# Mutating an antibody Fv against threonine dehydratase

The target is threonine dehydratase from Bacillaceae: MEYSLYKKDGKFPCDVTVDYENMVFTVRDSDTTGEVFNSASEVAEWIKQHWSVDQFQQPDDYYDLMKHLESSLQEEIKYE

The starting Fv, numbered sequentially along each chain: VH: QVQLQESGPGLVKPSQTLSLTCSFSGFSISNPDAYSGWIRQPSGKGLEWLAYILGLGTKYYNPSLKSRLTISKDTSKNQVSLKITSVTAADTAVYFCARSTIIGIDYWGQGTLVTVSS VL: DIQMTQSTSSLSASVGDRVTITCRASQRIDNFLAWYQQKPGKAVKLLIYYASKLQSGVPSRFSGSGSGTDYTLTISSLQQEDFATYFCQQDYSYPYTFGQGTKLEIK

This is the structural model for those sequences.
């Protein structure tokens, strides 16, 4: 999963990557700073702590991102 | 299937350290997408989240209790432990171990009562 | 901390009734809300996650709705086995806090 979304005052998109095949879990914020994580759960937690829906030009992009993170995790764990 | 079993002392004296252990089966506590942790319910009161630990070791604590809490894991035994230092009567509760994901707490233990009394 | 308020501490209803339990957050939680069922002598059960998504194995008579700060759990046709205490929880921000609970009593 790769997902891009724009903050209201952001010059650059926020980029989120969750890739279980290559074990890549990253967030790039609108100021181009990047964060590296160890799982989709850590990505989701960081987003909850640092972003809010009101920061984004399209609030639905935030909800869609969180749905994509949930779906990626559910596919990974539903065969436990 | 996922199963959780709490183990605790039953009775603890004030000022001592309360120690709890949760044994997991059907699920590895090293899974990087799951939280393993503890919730308590004092008698006649609501639920209080205490702490989670992720499979790779990241820990999250309730800030109001953080100075007294230590969560740890033993991956070889598939166990998660909680310690609460300097206990008082306010720490008397049923303690639940839990598995959580970003969707919620999908498995709870049955709970173990811990009473703090002289 | 985000306070979760369930304004009704107990509620009585008959089998077959439609029941609604409410939960209010002290700030926006962006649908990061779950509903749990607690019965004496049984493990707590996850019913609803992300405000409106039904957990696997939960009967379809349960549903969740709401947004922002105001959320509801609905049981469309109450059954005898639904006698329990229901808790909401936000998992938006640490500490993940619970509502006080609503005890559902069946007449």
């Amino acid at each position: 999963m790769e997902y891009s979304l724009y903050k209201k005052d952001g010059k650059f998109p926020c980029d989120v990557t969750v890739d279980y095949e290559n074990m890549v879990f990253t967030v790039r914020d609108s100021d181009t700073t990047g964060e590296v994580f160890n799982s989709a759960s850590e990505v989701a937690e960081w987003i909850k702590q640092h972003w809010s829906v009101d920061q984004f030009q399209q609030p639905d992009d935030y909800y869609d991102l969180m749905k994509h993170l949930e779906s990626s995790l559910q596919e990974e764990i539903k065969y436990e | 299937q996922v199963q959780l079993q709490e183990s605790g002392p039953g009775l603890v004296k004030p000022s001592q350290t309360l120690s709890l252990t949760c044994s997991f089966s059907g699920f590895s506590i090293s899974n990087p997408d799951a939280y393993s942790g503890w919730i308590r319910q004092p008698s006649g009161k609501g639920l209080e989240w205490l702490a989670y630990i992720l499979g790779l070791g990241t820990k999250y604590y309730n800030p109001s209790l953080k100075s007294r809490l230590t969560i740890s894991k033993d991956t070889s035994k598939n166990q998660v432990s909680l310690k609460i230092t300097s206990v008082t009567a306010a720490d008397t509760a049923v303690y639940f171990c839990a598995r959580s994901t970003i969707i919620g707490i999908d498995y709870w233990g049955q709970g173990t009562l811990v009473t703090v009394s002289s | 901390d985000i306070q979760m308020t369930q304004s009704t501490s107990s509620l009585s209803a008959s089998v077959g009734d439609r029941v609604t339990i409410t939960c209010r957050a002290s700030q926006r939680i962006d649908n990061f809300l779950a509903w749990y069922q607690q019965k004496p002598g049984k493990a707590v059960k996850l019913l609803i996650y992300y405000a409106s998504k039904l957990q696997s194995g939960v009967p379809s008579r349960f549903s969740g709705s709401g947004s922002g700060t105001d959320y509801t759990l609905t049981i469309s046709s109450l059954q005898q086995e639904d006698f329990a205490t229901y808790f909401c929880q936000q998992d938006y921000s640490y500490p993940y806090t619970f509502g006080q609970g609503t005890k559902l009593e069946i007449k």

All structures and binding outcomes here are computed by a model, and none is measured.

## Heavy-chain p.Pro32Arg

Heavy-chain Pro32 rests against target Ser39 and hydrogen-bonds to it through the backbone. What happens with arginine here?

Result: The mutant comes out ahead in the prediction and becomes the incumbent. Arg32 keeps those contacts, reaches target Met23 and hydrogen-bonds to the backbone of target Asn38. Its length and polar tip probably engage surface that proline cannot reach.

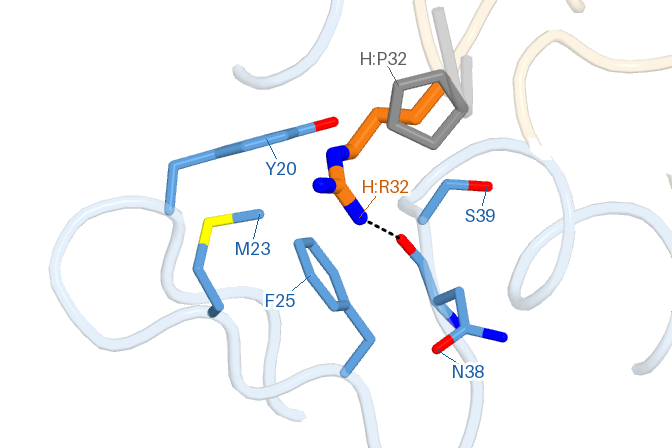
Heavy-chain p.Pro32Arg, old side chain gray and new orange, with target Met23, Asn38 and Ser39 in blue. Only one of the repeated predictions is pictured each time, with dashes for its possible hydrogen bonds; the text follows the consensus of the predictions, so the two can differ.

## Heavy-chain p.Arg32Asn and light-chain p.Lys53Tyr

Heavy-chain Arg32 touches target Met23, Asn38 and Ser39, while light-chain Lys53 sits near the like-charged target Lys67. How do asparagine and tyrosine, respectively, compare?

Result: The mutant ranks about level, so the incumbent stays. Asn32 keeps only the backbone bond to Ser39, and Tyr53 lies against Lys67. A loss at one site may offset a gain at the other.

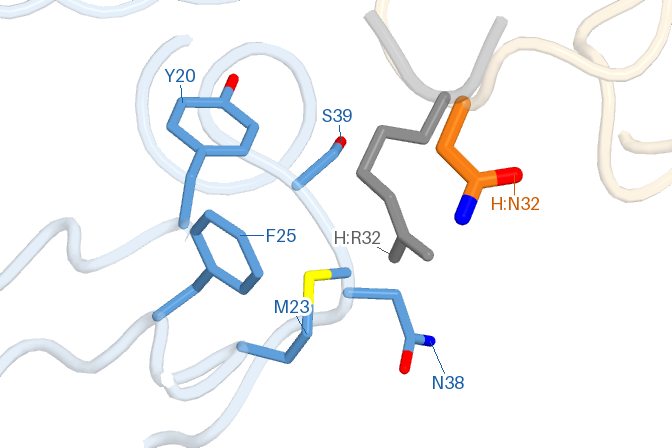
Heavy-chain p.Arg32Asn beside target Met23, Asn38 and Ser39.

## Light-chain p.Phe32Met

Light-chain Phe32 nestles against target Lys48, Tyr62 and Met66. How does methionine, also hydrophobic, fare?

Result: It underperforms the incumbent in silico. Met32 touches the same residues, so its partners do not explain the drop. A flat, rigid ring may fill this patch better than a flexible chain.

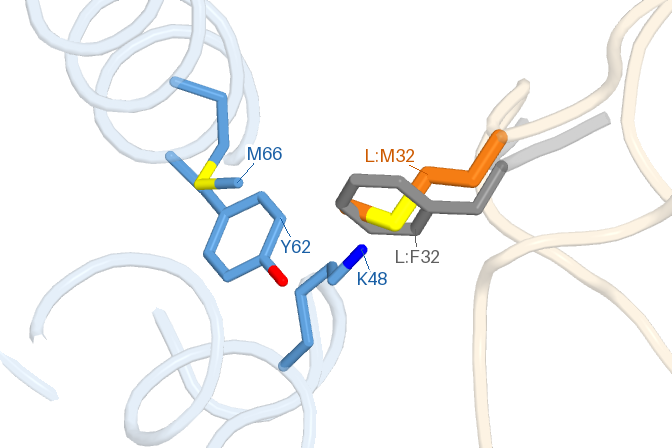
Light-chain p.Phe32Met among target Lys48, Tyr62 and Met66.

## Heavy-chain p.Arg32Lys

Heavy-chain Arg32 lies along target Met23 and Ser39 and bonds to the Asn38 backbone. What does lysine, with the same charge, do?

Result: This mutant is inferior by the score. Lys32 still reaches Met23 but loses the Asn38 bond and the packing against Ser39, suggesting that arginine's guanidinium group offers more than charge.

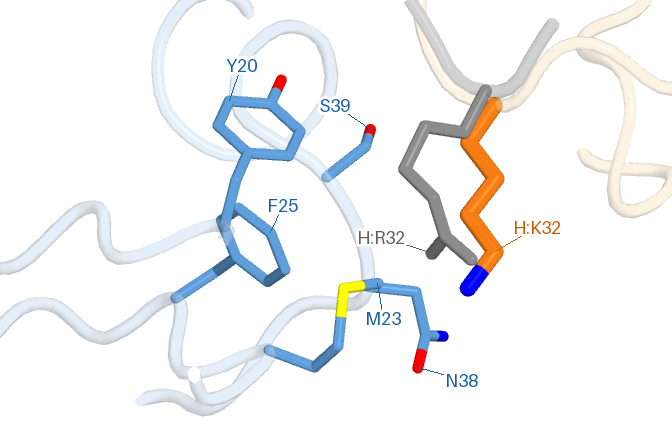
Heavy-chain p.Arg32Lys with target Met23, Asn38 and Ser39.

## Heavy-chain p.Tyr35His

Heavy-chain Tyr35 leans on target Ser41 and Glu45, hydrogen-bonding to the latter. What follows from a switch to histidine?

Result: The mutant ranks worse, and the model cannot place it reliably on the target. Histidine may be too short to reach the carboxylate as tyrosine does.

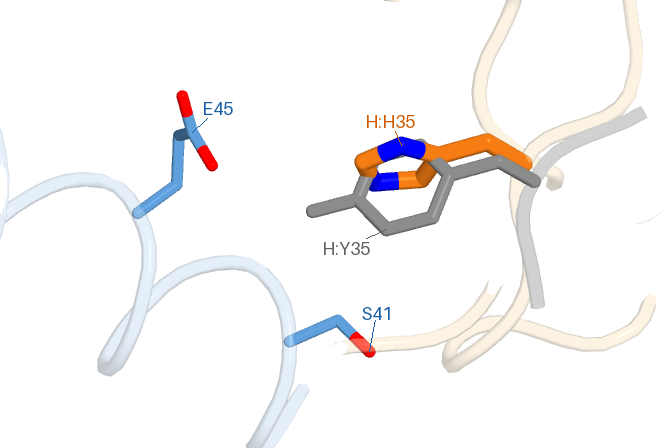
Heavy-chain p.Tyr35His near target Ser41 and Glu45.

## Heavy-chain p.Arg32Asn and light-chain p.Arg28Pro

Heavy-chain Arg32 meets target Met23, Asn38 and Ser39, and light-chain Arg28 forms a salt bridge with target Asp54. What if they become asparagine and proline?

Result: The pair comes out far behind in the prediction, with no dependable binding geometry. Proline cannot form the salt bridge and may distort CDR-L1, but its share of the loss is not isolated.

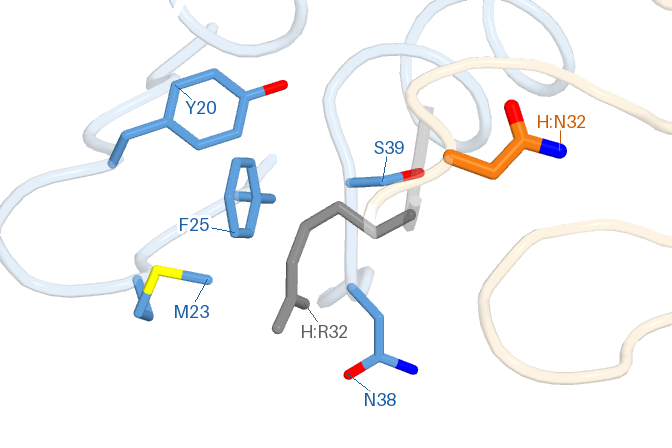
Heavy-chain p.Arg32Asn, laid onto the incumbent's pose, with target Met23, Asn38 and Ser39.

## Heavy-chain p.Arg32Ser and light-chain p.Tyr96Trp

Serine replaces heavy-chain Arg32 at target Met23, Asn38 and Ser39, and tryptophan replaces light-chain Tyr96, which hydrogen-bonds to target Glu45. Where does this mutant land?

Result: It ranks far worse, and its placement is uncertain. Serine lacks arginine's reach, while tryptophan is bulkier than tyrosine and has no hydroxyl. Either could be responsible.

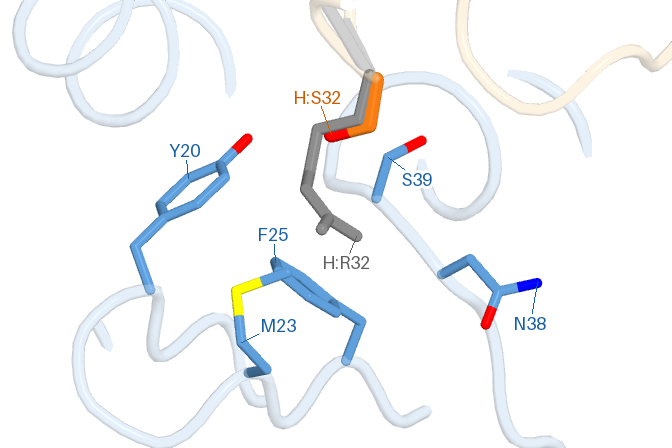
Heavy-chain p.Arg32Ser near target Met23, Asn38 and Ser39.

## Heavy-chain p.Asn31Pro

Heavy-chain Asn31, in CDR-H1, hydrogen-bonds to target Glu80. How does proline behave there?

Result: This single mutation is far inferior by the score and yields no trustworthy complex. Proline donates no hydrogen bonds and restricts the backbone, so it may also displace the neighbouring heavy-chain Arg32 and Asp33.

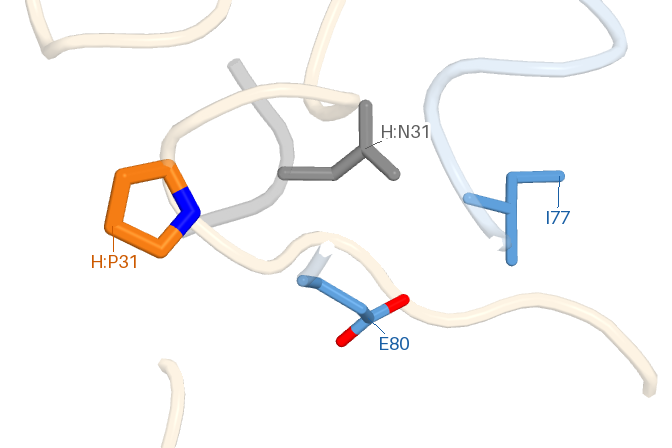
Heavy-chain p.Asn31Pro with target Ile77 and Glu80.

## Heavy-chain p.Arg32Pro and p.Asp33Phe

Heavy-chain Arg32 contacts target Met23, Asn38 and Ser39. Its neighbour Asp33 hydrogen-bonds to target Tyr20, Ser41 and the backbone of Ala40 and Ser41. What do proline at 32 and phenylalanine at 33 bring?

Result: The mutant underperforms heavily in silico, with no settled orientation. Pro32 allows a bound pose in the starting design, so suspicion falls mainly on phenylalanine, whose ring cannot reproduce aspartate's hydrogen bonds.

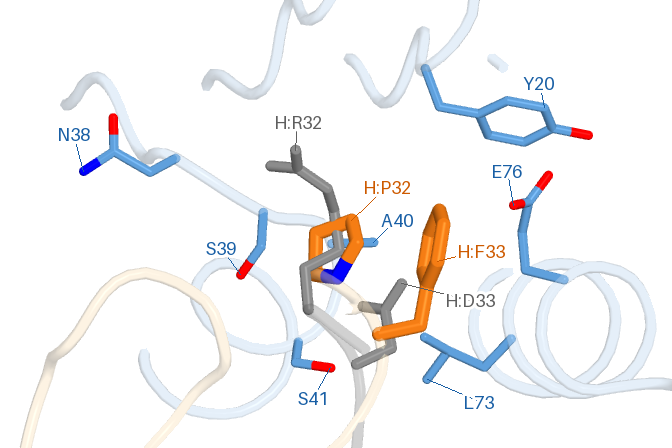
Heavy-chain p.Arg32Pro and p.Asp33Phe with target Tyr20, Ser39, Ala40 and Ser41.

## Light-chain p.Asp30Asn

Light-chain Asp30 sits against target Val53. What is the effect of asparagine, similar in shape but neutral?

Result: It comes out behind in the prediction. Asn30 only grazes Val53. Looser packing or the lost charge may matter, though a contact with valine does not explain a preference for an acid.

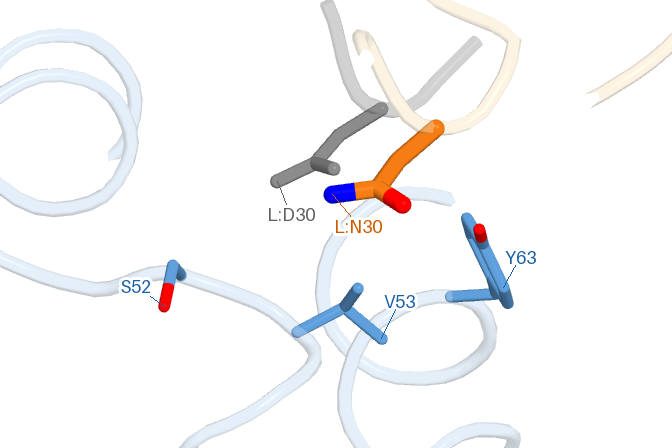
Light-chain p.Asp30Asn beside target Ser52, Val53 and Tyr63.

## Heavy-chain p.Asn31Gln and p.Tyr35Ala

Heavy-chain Asn31 bonds to target Glu80, and heavy-chain Tyr35 covers target Ser41 and Glu45. What if the first lengthens to glutamine and the second shortens to alanine?

Result: The mutant ranks far worse, and its contacts cannot be read reliably. As with histidine at 35, losing tyrosine's reach to Glu45 is a plausible cause, though glutamine may contribute.

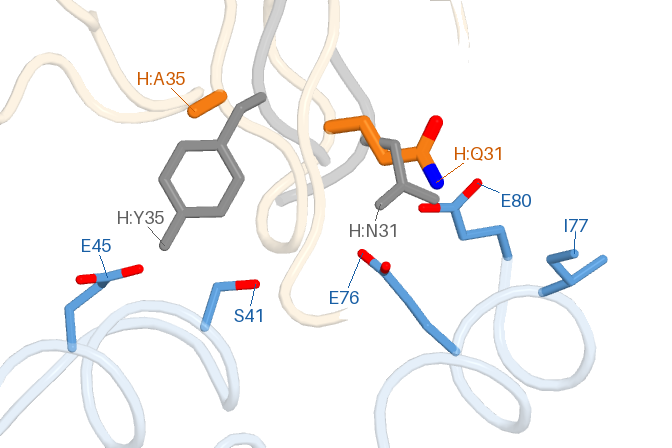
Heavy-chain p.Asn31Gln and p.Tyr35Ala with target Ser41, Glu45 and Glu80.

## Light-chain p.Asp30Val and p.Tyr94Asn

Light-chain Asp30 touches target Val53, whereas light-chain Tyr94 has no consistent partner in the incumbent. How do valine at 30 and asparagine at 94 perform?

Result: Together they are inferior by the score. Val30 meets target Val53 and Tyr63, and Asn94 brushes target Gln49. Elsewhere, hydrogen bonds from heavy-chain Asp33 to target Ser41 and from light-chain Tyr49 to target Glu70 disappear, perhaps outweighing the added packing.

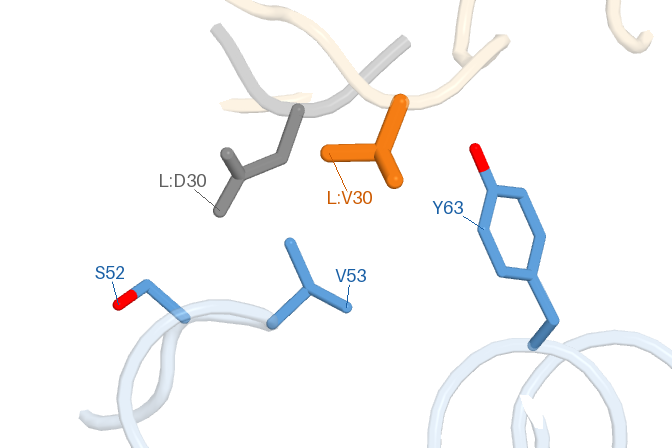
Light-chain p.Asp30Val near target Ser52, Val53 and Tyr63.

## Heavy-chain p.Asp33His and p.Leu54Asn

Heavy-chain Asp33 bonds to target Tyr20, Ala40 and Ser41, while heavy-chain Leu54 skims target Ser41 and Glu42. What happens with histidine and asparagine, respectively?

Result: The prediction puts this mutant far behind, without a convincing bound pose. Aspartate suits the exposed backbone amides at the start of a target helix, and the larger histidine probably fits poorly. An effect of Asn54 cannot be excluded.

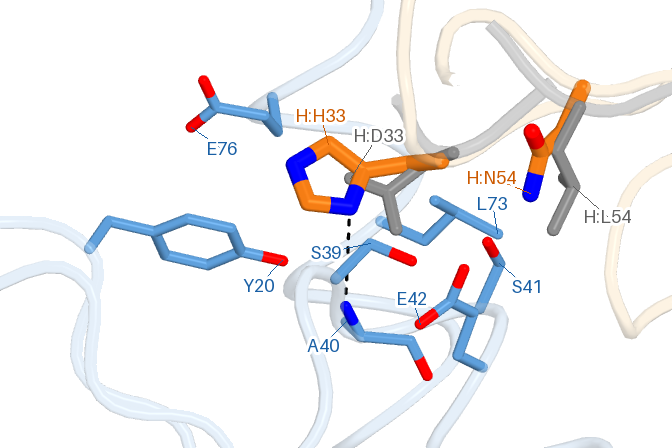
Heavy-chain p.Asp33His and p.Leu54Asn with target Tyr20, Ala40, Ser41 and Glu42.

## Heavy-chain p.Ala34Gln and light-chain p.Arg28Tyr

Heavy-chain Ala34 lightly touches target Ser41, and light-chain Arg28 pairs with target Asp54. How do glutamine and tyrosine fare in their places?

Result: They underperform by a wide margin in silico, leaving the complex ill defined. Glutamine may crowd CDR-H1, and tyrosine cannot keep the salt bridge. This mutant does not separate the two.

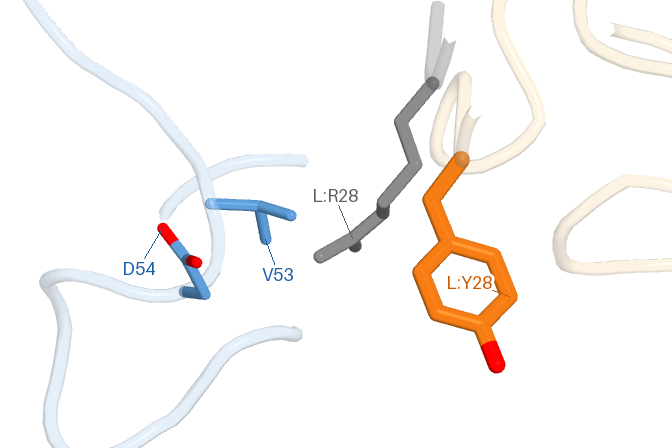
Light-chain p.Arg28Tyr beside target Val53 and Asp54.

## Light-chain p.Tyr92Leu

Light-chain Tyr92, in CDR-L3, makes glancing contact with target Lys48 and Trp51. What does leucine do here?

Result: It is superior by the score and joins heavy-chain Arg32 in the incumbent. Leu92 settles against Lys48, probably because its branched side chain fits the lysine's hydrocarbon stem better than the ring does.

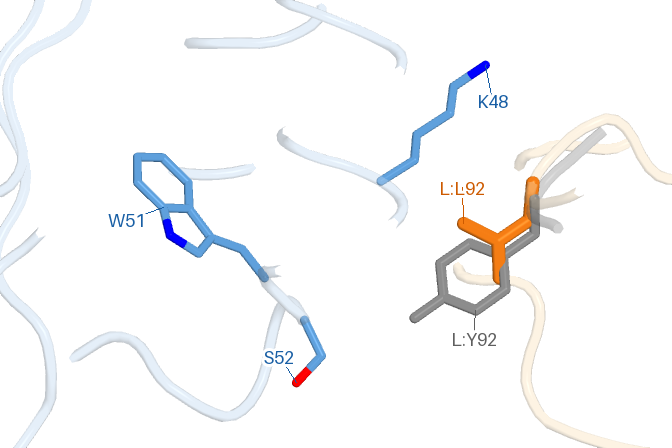
Light-chain p.Tyr92Leu with target Lys48, Trp51 and Ser52.

## Heavy-chain p.Thr101Leu and light-chain p.Lys53Tyr

Heavy-chain Thr101, in CDR-H3, rests on target Leu73, and light-chain Lys53 remains near target Lys67. What if they become leucine and tyrosine?

Result: The mutant outperforms the incumbent in silico, and both mutations are carried forward. Leu101 spans target Glu70 and Leu73, and Tyr53 lies on Lys67. Heavy-chain Phe27 and Asn31 gain contact with target Ile77, although some other CDR-H1 contacts lapse. Broader hydrophobic packing and relief of charge repulsion may both help, but neither is tested alone.

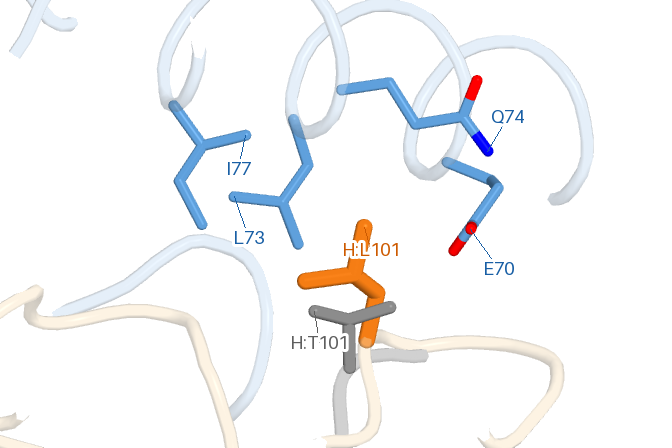
Heavy-chain p.Thr101Leu along target Glu70, Leu73, Gln74 and Ile77.

## Heavy-chain p.Leu54Thr and p.Ile103Leu

Heavy-chain Leu54 now leans on target Glu42. Heavy-chain Ile103 lies against target Glu70 and bonds to it through the backbone. How do threonine at 54 and leucine at 103 compare?

Result: The mutant ranks better and becomes the incumbent. Thr54 has no lasting target contact and Leu103 repeats isoleucine's interactions, so the contacts do not explain the gain. Removing a greasy side chain from beside a carboxylate is one possibility.

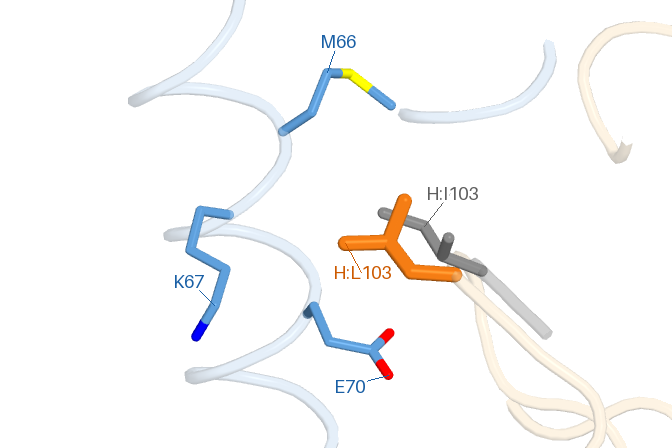
Heavy-chain p.Ile103Leu near target Met66, Lys67 and Glu70.

## The final design and what this target wants

The overall best carries heavy-chain p.Pro32Arg, p.Leu54Thr, p.Thr101Leu and p.Ile103Leu with light-chain p.Lys53Tyr and p.Tyr92Leu. It comes out far ahead of the start in the prediction, with a confidently modelled interface.

Its sequence: VH: QVQLQESGPGLVKPSQTLSLTCSFSGFSISNRDAYSGWIRQPSGKGLEWLAYITGLGTKYYNPSLKSRLTISKDTSKNQVSLKITSVTAADTAVYFCARSLILGIDYWGQGTLVTVSS VL: DIQMTQSTSSLSASVGDRVTITCRASQRIDNFLAWYQQKPGKAVKLLIYYASYLQSGVPSRFSGSGSGTDYTLTISSLQQEDFATYFCQQDLSYPYTFGQGTKLEIK

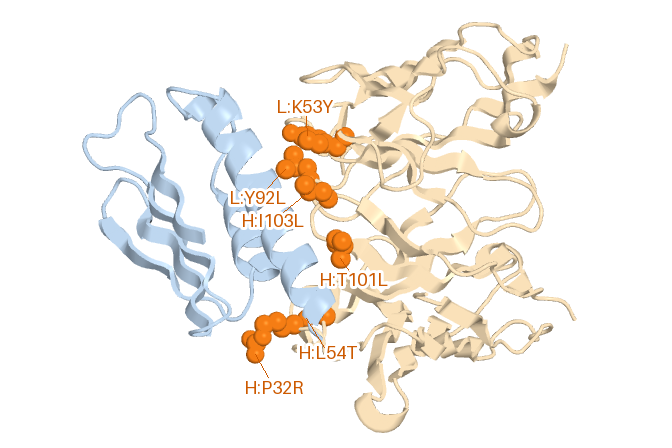
The final complex, target pale blue and binder pale orange, with side chains that differ from the start as orange spheres.

On the heavy chain, the predictions favor a polar CDR-H1: Asn31 for target Glu80, a long arginine at 32 for target Met23 and Asn38, a small acid at 33 for target Tyr20, Ala40 and Ser41, and tyrosine at 35 for target Glu45. In CDR-H3, they favor aliphatic side chains at 101 to 103 along the target helix bearing Glu70 and Leu73.

On the light chain, they favor an aromatic ring at 32 against target Lys48, Tyr62 and Met66, leucine at 92 against that same lysine, and aspartate at 30. Tyrosine at 53, facing target Lys67, and arginine at 28 have support only from paired mutations.

The predictions disfavor proline at heavy-chain 31 or 32 and shorter side chains at heavy-chain 32 or 35. Judging from double mutants, rings in place of heavy-chain Asp33 are also best avoided.